The starting design is a helical minibinder of 84 residues, set against a bacterial cyclic nucleotide-binding domain-containing protein. All complexes described here are computer models, and the binding outcomes are predictions drawn from them rather than measurements.

Target sequence: MTTIDLFANAKDFEIIPEGQVIFAQGGIADHMYVVIEGEVEIFIDGKLLDTTSAGGIVGEMALIYSTPRSATAIAKTECKLVPVDQKRFNFLVQQTPNFAINVMKIMVERIRKLDALVLSH

Starting binder sequence: SALRKFLRIIERIAKENGLEDPADLLLLFLLAYADEEERDRVIEEFSRVFGKKKAERIKRILENDPEFRRYAREFRRIIRRYLY

The predicted pose of the binder on its target:
Amino acid sequence: MTTIDLFANAKDFEIIPEGQVIFAQGGIADHMYVVIEGEVEIFIDGKLLDTTSAGGIVGEMALIYSTPRSATAIAKTECKLVPVDQKRFNFLVQQTPNFAINVMKIMVERIRKLDALVLSH
Amino acid sequence: SALRKFLRIIERIAKENGLEDPADLLLLFLLAYADEEERDRVIEEFSRVFGKKKAERIKRILENDPEFRRYAREFRRIIRRYLY
């Protein structure tokens, strides 16, 4: 079961226009977001780091660790996002094994991209 | 690679300690990336998910693993800035 399948019928989605900031580096984290449709660009210190599309998540680390946003997320295209606060995150982890699995897969994929980009040795 | 070694260490720890439930694995994963303050926050939240005893047990398993202790700081320094 994919992340999109878990949130396919969510009623609390948000539509974010192309070019709009979803969250800014240094900001307070109240939610993470599941990307249902569209593409989200991630910037750290003004540099494009990654692009996340349907099935991805953004902003989970600042939510989980209760730290300021480490990146700026901007809608590259119009996006359909599902916001997930800490309480909902905890519930999903407890009650929905596939959610926990999908979070881990996404984190591994981000790290694999890092491994591919950074290797100069 | 450093990432492959990190993932192998986490997988070994999980297997050796019978951590097969996705929530258990997620906690282990999140703790492995965390600094000490972040670990306290994650444990606080996961104590609400499945209880303090289990959360603290998983924390101790990770922190006491000699191979993890050897490589943990280097892995976190390199990897953590790309998680958002």

The binder's second helix lays Leu26, Phe29, Leu30 and Tyr33 along a hydrophobic, helical face of the target. Its third helix passes target Tyr65, Gln86, Asn90 and Gln94, while its terminal Tyr84 reaches target strands around Ile42 and Asp50. Each variant carries one or more swaps in the binder and is compared with the template, the best design so far.

## Variant 1

In Leu26Ile/Val49Arg, the original leucine rests on target Val93, Ala100, Val103 and Met104, and the valine on target Asn90 and Gln94. Predicted affinity decreases sharply, and no reliable binding pose emerges. Branching near the backbone at 26 or a long, charged side chain at 49 may fit poorly, but their effects cannot be separated.

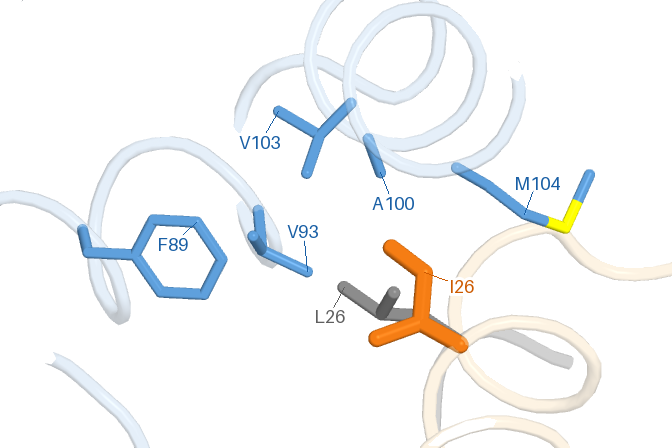
Leu26Ile beside target Val93, Ala100 and Met104, with the old side chain gray, the new one orange and target residues blue. Each close-up shows one of several predicted models, with close polar atoms joined by dashes; a bond that most other predictions lack is treated as absent in the text.

## Variant 2

Tyr33Phe removes the hydroxyl from a ring lying against target Met107 and Ile111. The swap is predicted to strengthen binding, and this variant becomes the template. Phenylalanine keeps both contacts, so this nonpolar patch probably suits a ring with no polar group to bury.

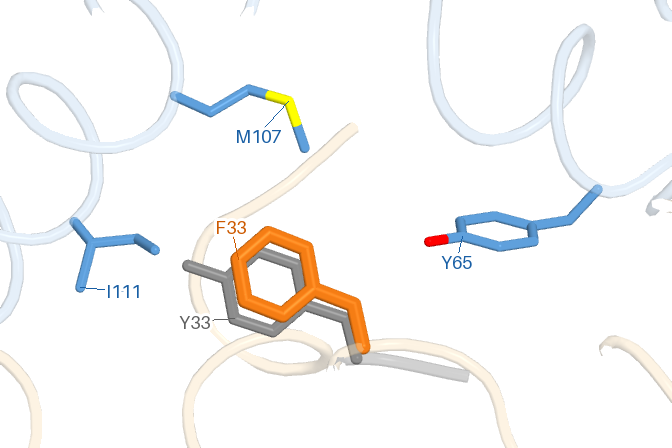
Ala-free aromatic swap Tyr33Phe beside target Tyr65, Met107 and Ile111.

## Variant 3

Ala23Thr enlarges a residue that only grazes target Val93 and Ala100. It is computed to be strongly unfavorable. Threonine presses on target Val93, while binder Leu3 shifts and Leu7 loses target Val108. Extra bulk here may disturb how the helices sit.

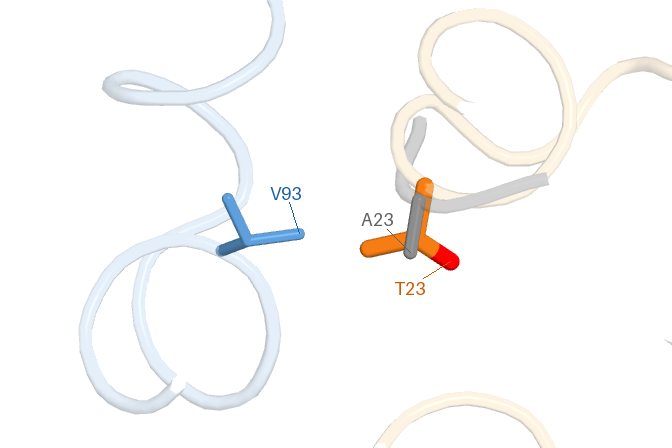
Ala23Thr beside target Val93.

## Variant 4

Glu38Lys/Glu45Tyr replaces two acidic residues: Glu38 touches target Tyr65 and Thr67, and Glu45 touches target Gln86 and hydrogen-bonds to Asn90. Predicted affinity falls steeply. The new residues keep only target Tyr65 and Gln86, respectively, and binder Tyr84 loses its hydrogen bonds to target Thr52 and Gly59. Either swap could contribute to this loosening.

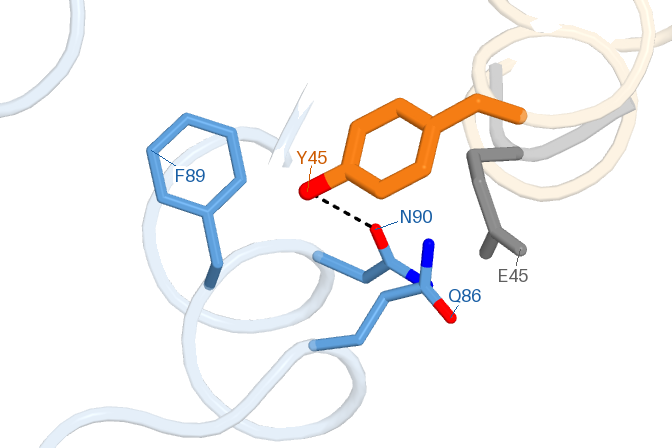
Glu45Tyr beside target Gln86, Phe89 and Asn90.

## Variant 5

Phe29Tyr/Val49His/Arg81Trp alters a ring on target Met104 and Val108, the valine on target Asn90 and Gln94, and an arginine with no stable partner. The combination is predicted to weaken binding greatly. Tyr29 and His49 retain the old contacts, and Trp81 merely brushes target Ile44 and Asp45. A hydroxyl on the hydrophobic face may be costly, though the contacts offer no clear explanation.

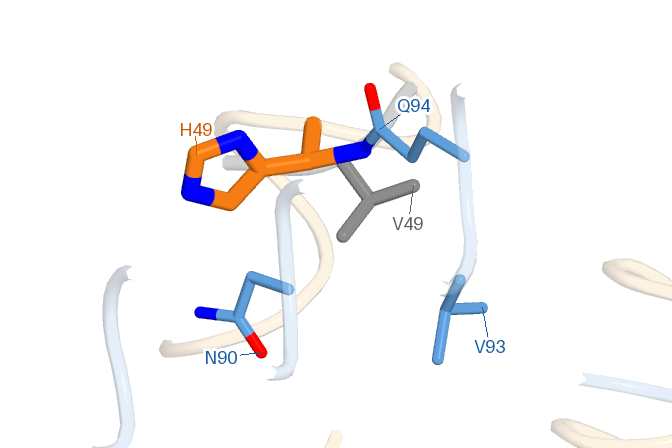
Val49His beside target Asn90, Val93 and Gln94.

## Variant 6

In Val42Ala/Tyr84Asp, the valine leans on target Tyr65. The tyrosine sits against target Ile42 and Val58 and hydrogen-bonds to target Asp50, Thr52, Arg110 and the Gly59 backbone. Predicted affinity drops heavily, with no dependable pose. Aspartate would remove the ring and bring negative charge near target Asp50, a plausible cause, although the smaller Ala42 may share the cost.

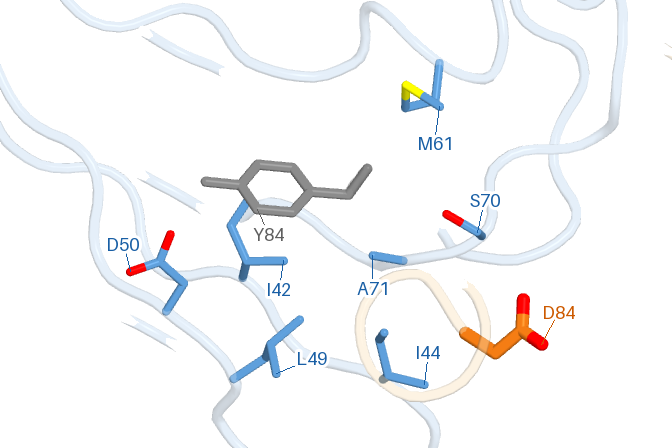
Tyr84Asp, overlaid on the template's pose, near target Ile42, Leu49 and Asp50.

## Variant 7

Phe29Leu/Phe33Leu/Val49Arg exchanges the rings covering target Met104, Val108, Met107 and Ile111, along with the valine beside target Asn90 and Gln94. The result is computed to be highly unfavorable, and the model finds no convincing placement. Leucines may cover the face less fully. Arg49 also appeared in variant 1, making it a suspect, though it is never tested alone.

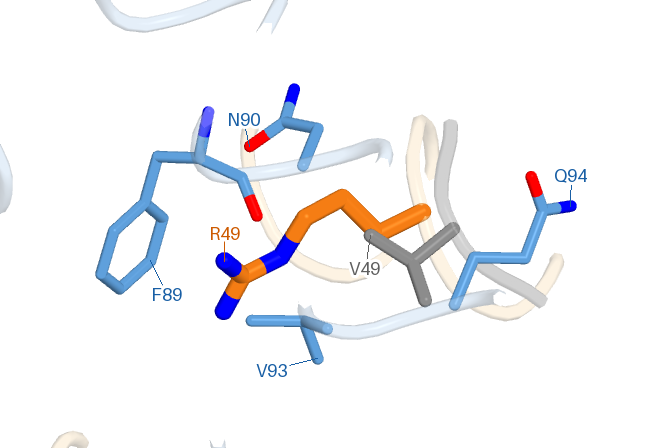
Val49Arg, overlaid on the template's pose, near target Asn90, Val93 and Gln94.

## Variant 8

Glu38Ala shortens the side chain lying against target Tyr65 and Thr67. This swap alone is predicted to weaken binding markedly. Alanine reaches only Tyr65; farther away, binder Ile79 and Leu83 lose target Ile111, and Tyr84 loses its bond to target Thr52. Glutamate may steady the whole pose, which would also fit variant 4.

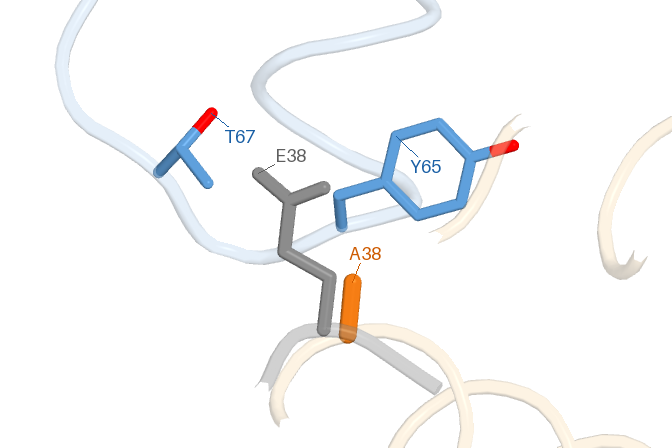
Glu38Ala beside target Tyr65 and Thr67.

## Variant 9

In Leu30Phe/Phe33Trp/Val49Glu, Leu30 starts on target Ile64, Tyr65 and Met107, Phe33 on target Met107 and Ile111, and Val49 on target Asn90 and Gln94. A large decrease in predicted affinity follows. Phe30 reaches target Phe89 and Glu49 hydrogen-bonds to target Asn90, but the binder shifts, pulling its Ala34 and Val42 off target Tyr65. The larger rings may crowd the interface.

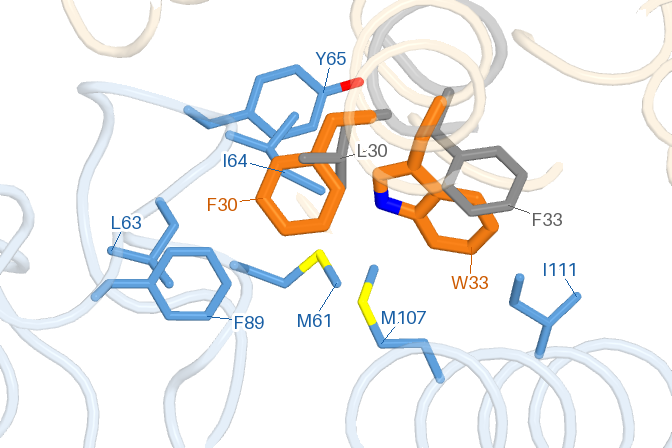
Leu30Phe and Phe33Trp near target Ile64, Tyr65, Phe89, Met107 and Ile111.

## Variant 10

Pro22Ala/Leu25Phe/Leu83Asn changes the proline on target Pro97 and Ile101, a leucine on target Met104, and another among target Met61, Met107, Arg110 and Ile111. Binding is predicted to weaken severely, and the pose becomes uncertain. A polar amide seems ill suited to the largely hydrophobic site at 83, but any of the swaps could be responsible.

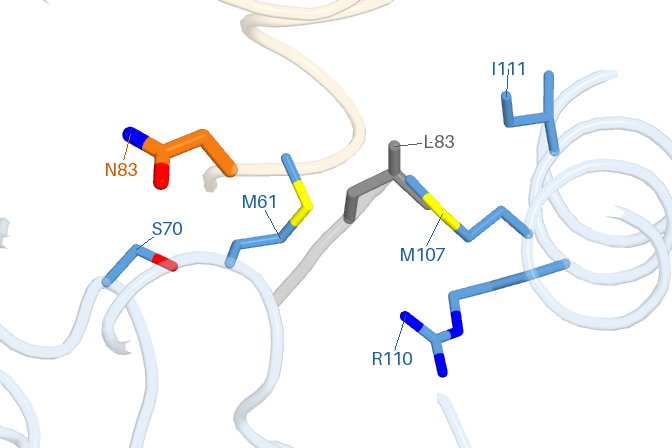
Leu83Asn, overlaid on the template's pose, near target Met61, Met107, Arg110 and Ile111.

## Variant 11

Leu83Tyr changes only the leucine nestled among target Met61, Met107, Arg110 and Ile111. Predicted affinity decreases. Tyrosine gains hydrogen bonds to target Glu60 and Ser70 but loses Ile111, and neighboring binder Tyr84 gives up target Thr52, Val58 and Gly59. The new bonds apparently do not repay the disturbance to the terminal residue.

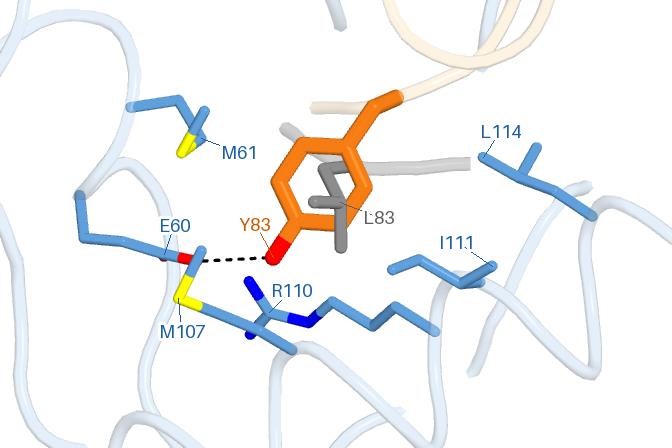
Leu83Tyr beside target Glu60, Met61, Arg110 and Ile111.

## Variant 12

Leu26Val/Glu45Ser/Tyr84His shrinks the residues that meet target Val93, Ala100 and Met104 (position 26), Gln86 and Asn90 (45), and Ile42, Asp50 and Arg110 (84). The set is computed to be very unfavorable, leaving no trustworthy pose. Shorter side chains may fall short of their partners at any of these sites.

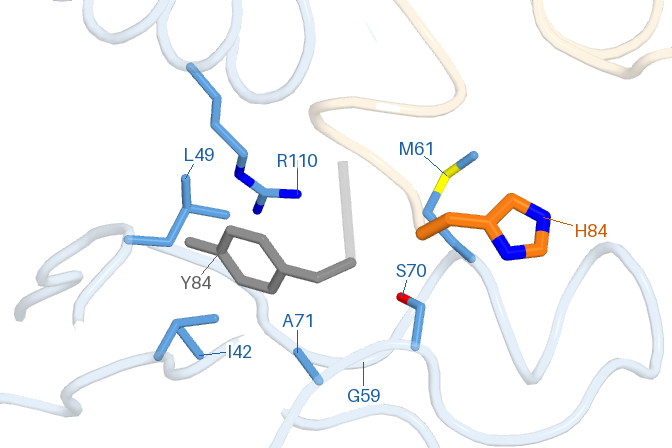
Tyr84His, overlaid on the template's pose, near target Ile42, Gly59 and Arg110.

## Variant 13

Asp24Asn/Val49Ile neutralizes an aspartate with no lasting target contact and lengthens the valine on target Asn90 and Gln94. Predicted affinity increases, and both swaps enter the template. Ile49 keeps the old contacts and adds target Val93, while Asn24 stays clear of the target. Better hydrophobic packing is a likely reason, though the charge change may also help.

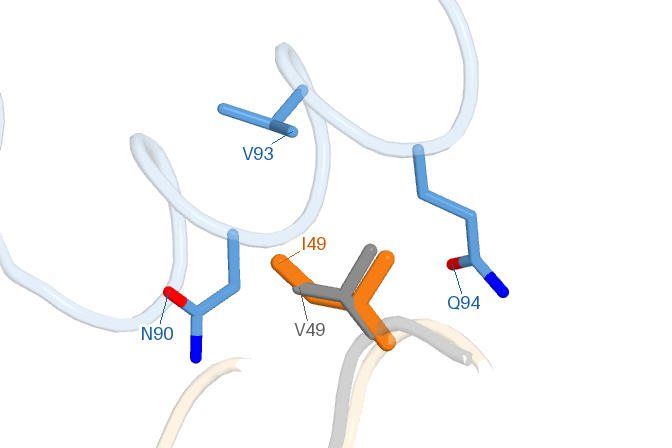
Val49Ile beside target Asn90, Val93 and Gln94.

## Variant 14

In Leu26Phe/Leu30Thr/Asp35Glu, Leu26 lies on target Val93, Ala100 and Met104, Leu30 lies on target Ile64 and Tyr65, and Asp35 has no steady partner. Together the swaps are predicted to weaken binding substantially. Phe26 adds target Ile64, Phe89 and Val103, and Glu35 remains free. Thr30 keeps its backbone bond to target Tyr65 but stops packing against it, so a small polar residue there may outweigh the ring's gains.

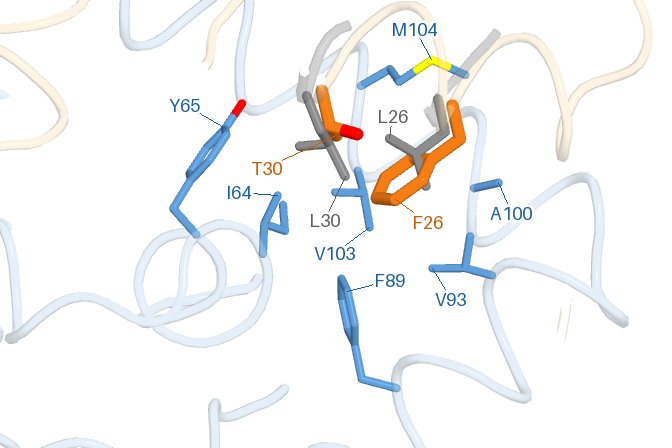
Leu26Phe and Leu30Thr near target Ile64, Tyr65, Phe89 and Val93.

## Variant 15

Ala23Pro/Ala34Lys/Glu45Lys replaces an alanine skimming target Val93 and Ala100, another on target Tyr65, and the glutamate bonded to target Asn90. Predicted affinity declines sharply. Lys45 hydrogen-bonds to target Ser66, Gln86 and the Leu63 backbone, and Lys34 still touches target Tyr65, yet binder Glu38 and Arg41 lose that tyrosine. Lys34 may displace them, or Pro23 may strain its helix.

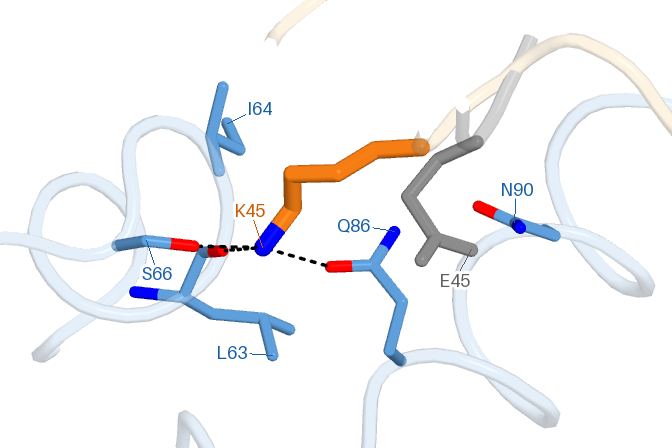
Glu45Lys beside target Leu63, Ser66, Gln86 and Asn90.

## Variant 16

Leu26Phe/Glu45Lys/Ile79Ala changes the leucine on target Val93, Ala100 and Met104, the glutamate by target Gln86 and Asn90, and an isoleucine on target Ile111. The combination is computed to be favorable and is carried forward. Phe26 adds target Phe89 and Val103, Lys45 again bonds to target Leu63, Ser66 and Gln86, and Ala79 only skims target Met61. Fuller packing and new hydrogen bonds plausibly explain the gain, although no swap is isolated. The predicted losses in variants 14 and 15 may therefore stem from the swaps accompanying Phe26 and Lys45.

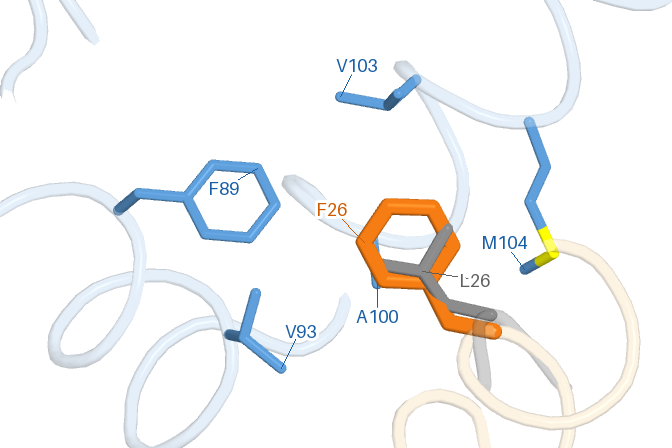
Leu26Phe beside target Phe89, Val93, Ala100, Val103 and Met104.

## The final design

Variant 16 is the best overall, carrying Asp24Asn/Leu26Phe/Tyr33Phe/Glu45Lys/Val49Ile/Ile79Ala. Its interface is modeled with confidence, and its predicted affinity is far above that of the start.

Final binder sequence: SALRKFLRIIERIAKENGLEDPANLFLLFLLAFADEEERDRVIEKFSRIFGKKKAERIKRILENDPEFRRYAREFRRIARRYLY

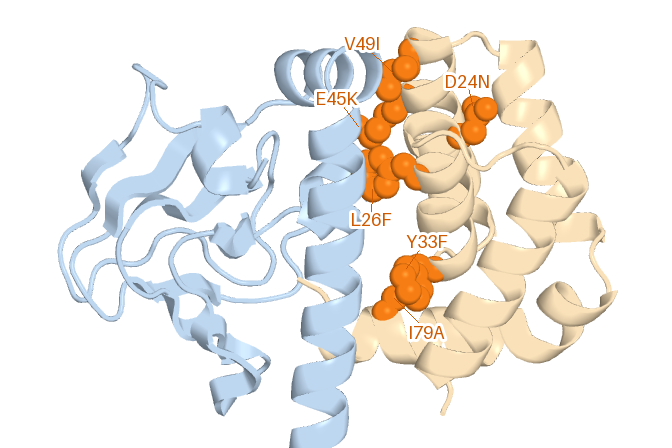
The final complex, with the target pale blue, the binder pale orange and side chains that differ from the start as orange spheres.

The predictions favor nonpolar coverage of the target face from Phe89 to Ile111, with phenylalanine at binder positions 26, 29 and 33, leucine at 30 and isoleucine at 49. Around target Tyr65, they favor Glu38, with Ala34 and Val42 retained, while Lys45 can reach the polar groups of target Leu63, Ser66 and Gln86. At the binder's end, they favor Leu83 against target Met61 and Ile111, leaving Tyr84 to pack and hydrogen-bond around target Asp50, Thr52 and Arg110.

Single swaps argue against threonine at 23, a ring hydroxyl at 33, alanine at 38 and tyrosine at 83. Combined swaps suggest, less firmly, avoiding charge at 49 and smaller residues at 26 or 84. New contacts tend to accompany a predicted gain only when the existing hold on target Tyr65 and the binder's terminal hydrogen bonds survive.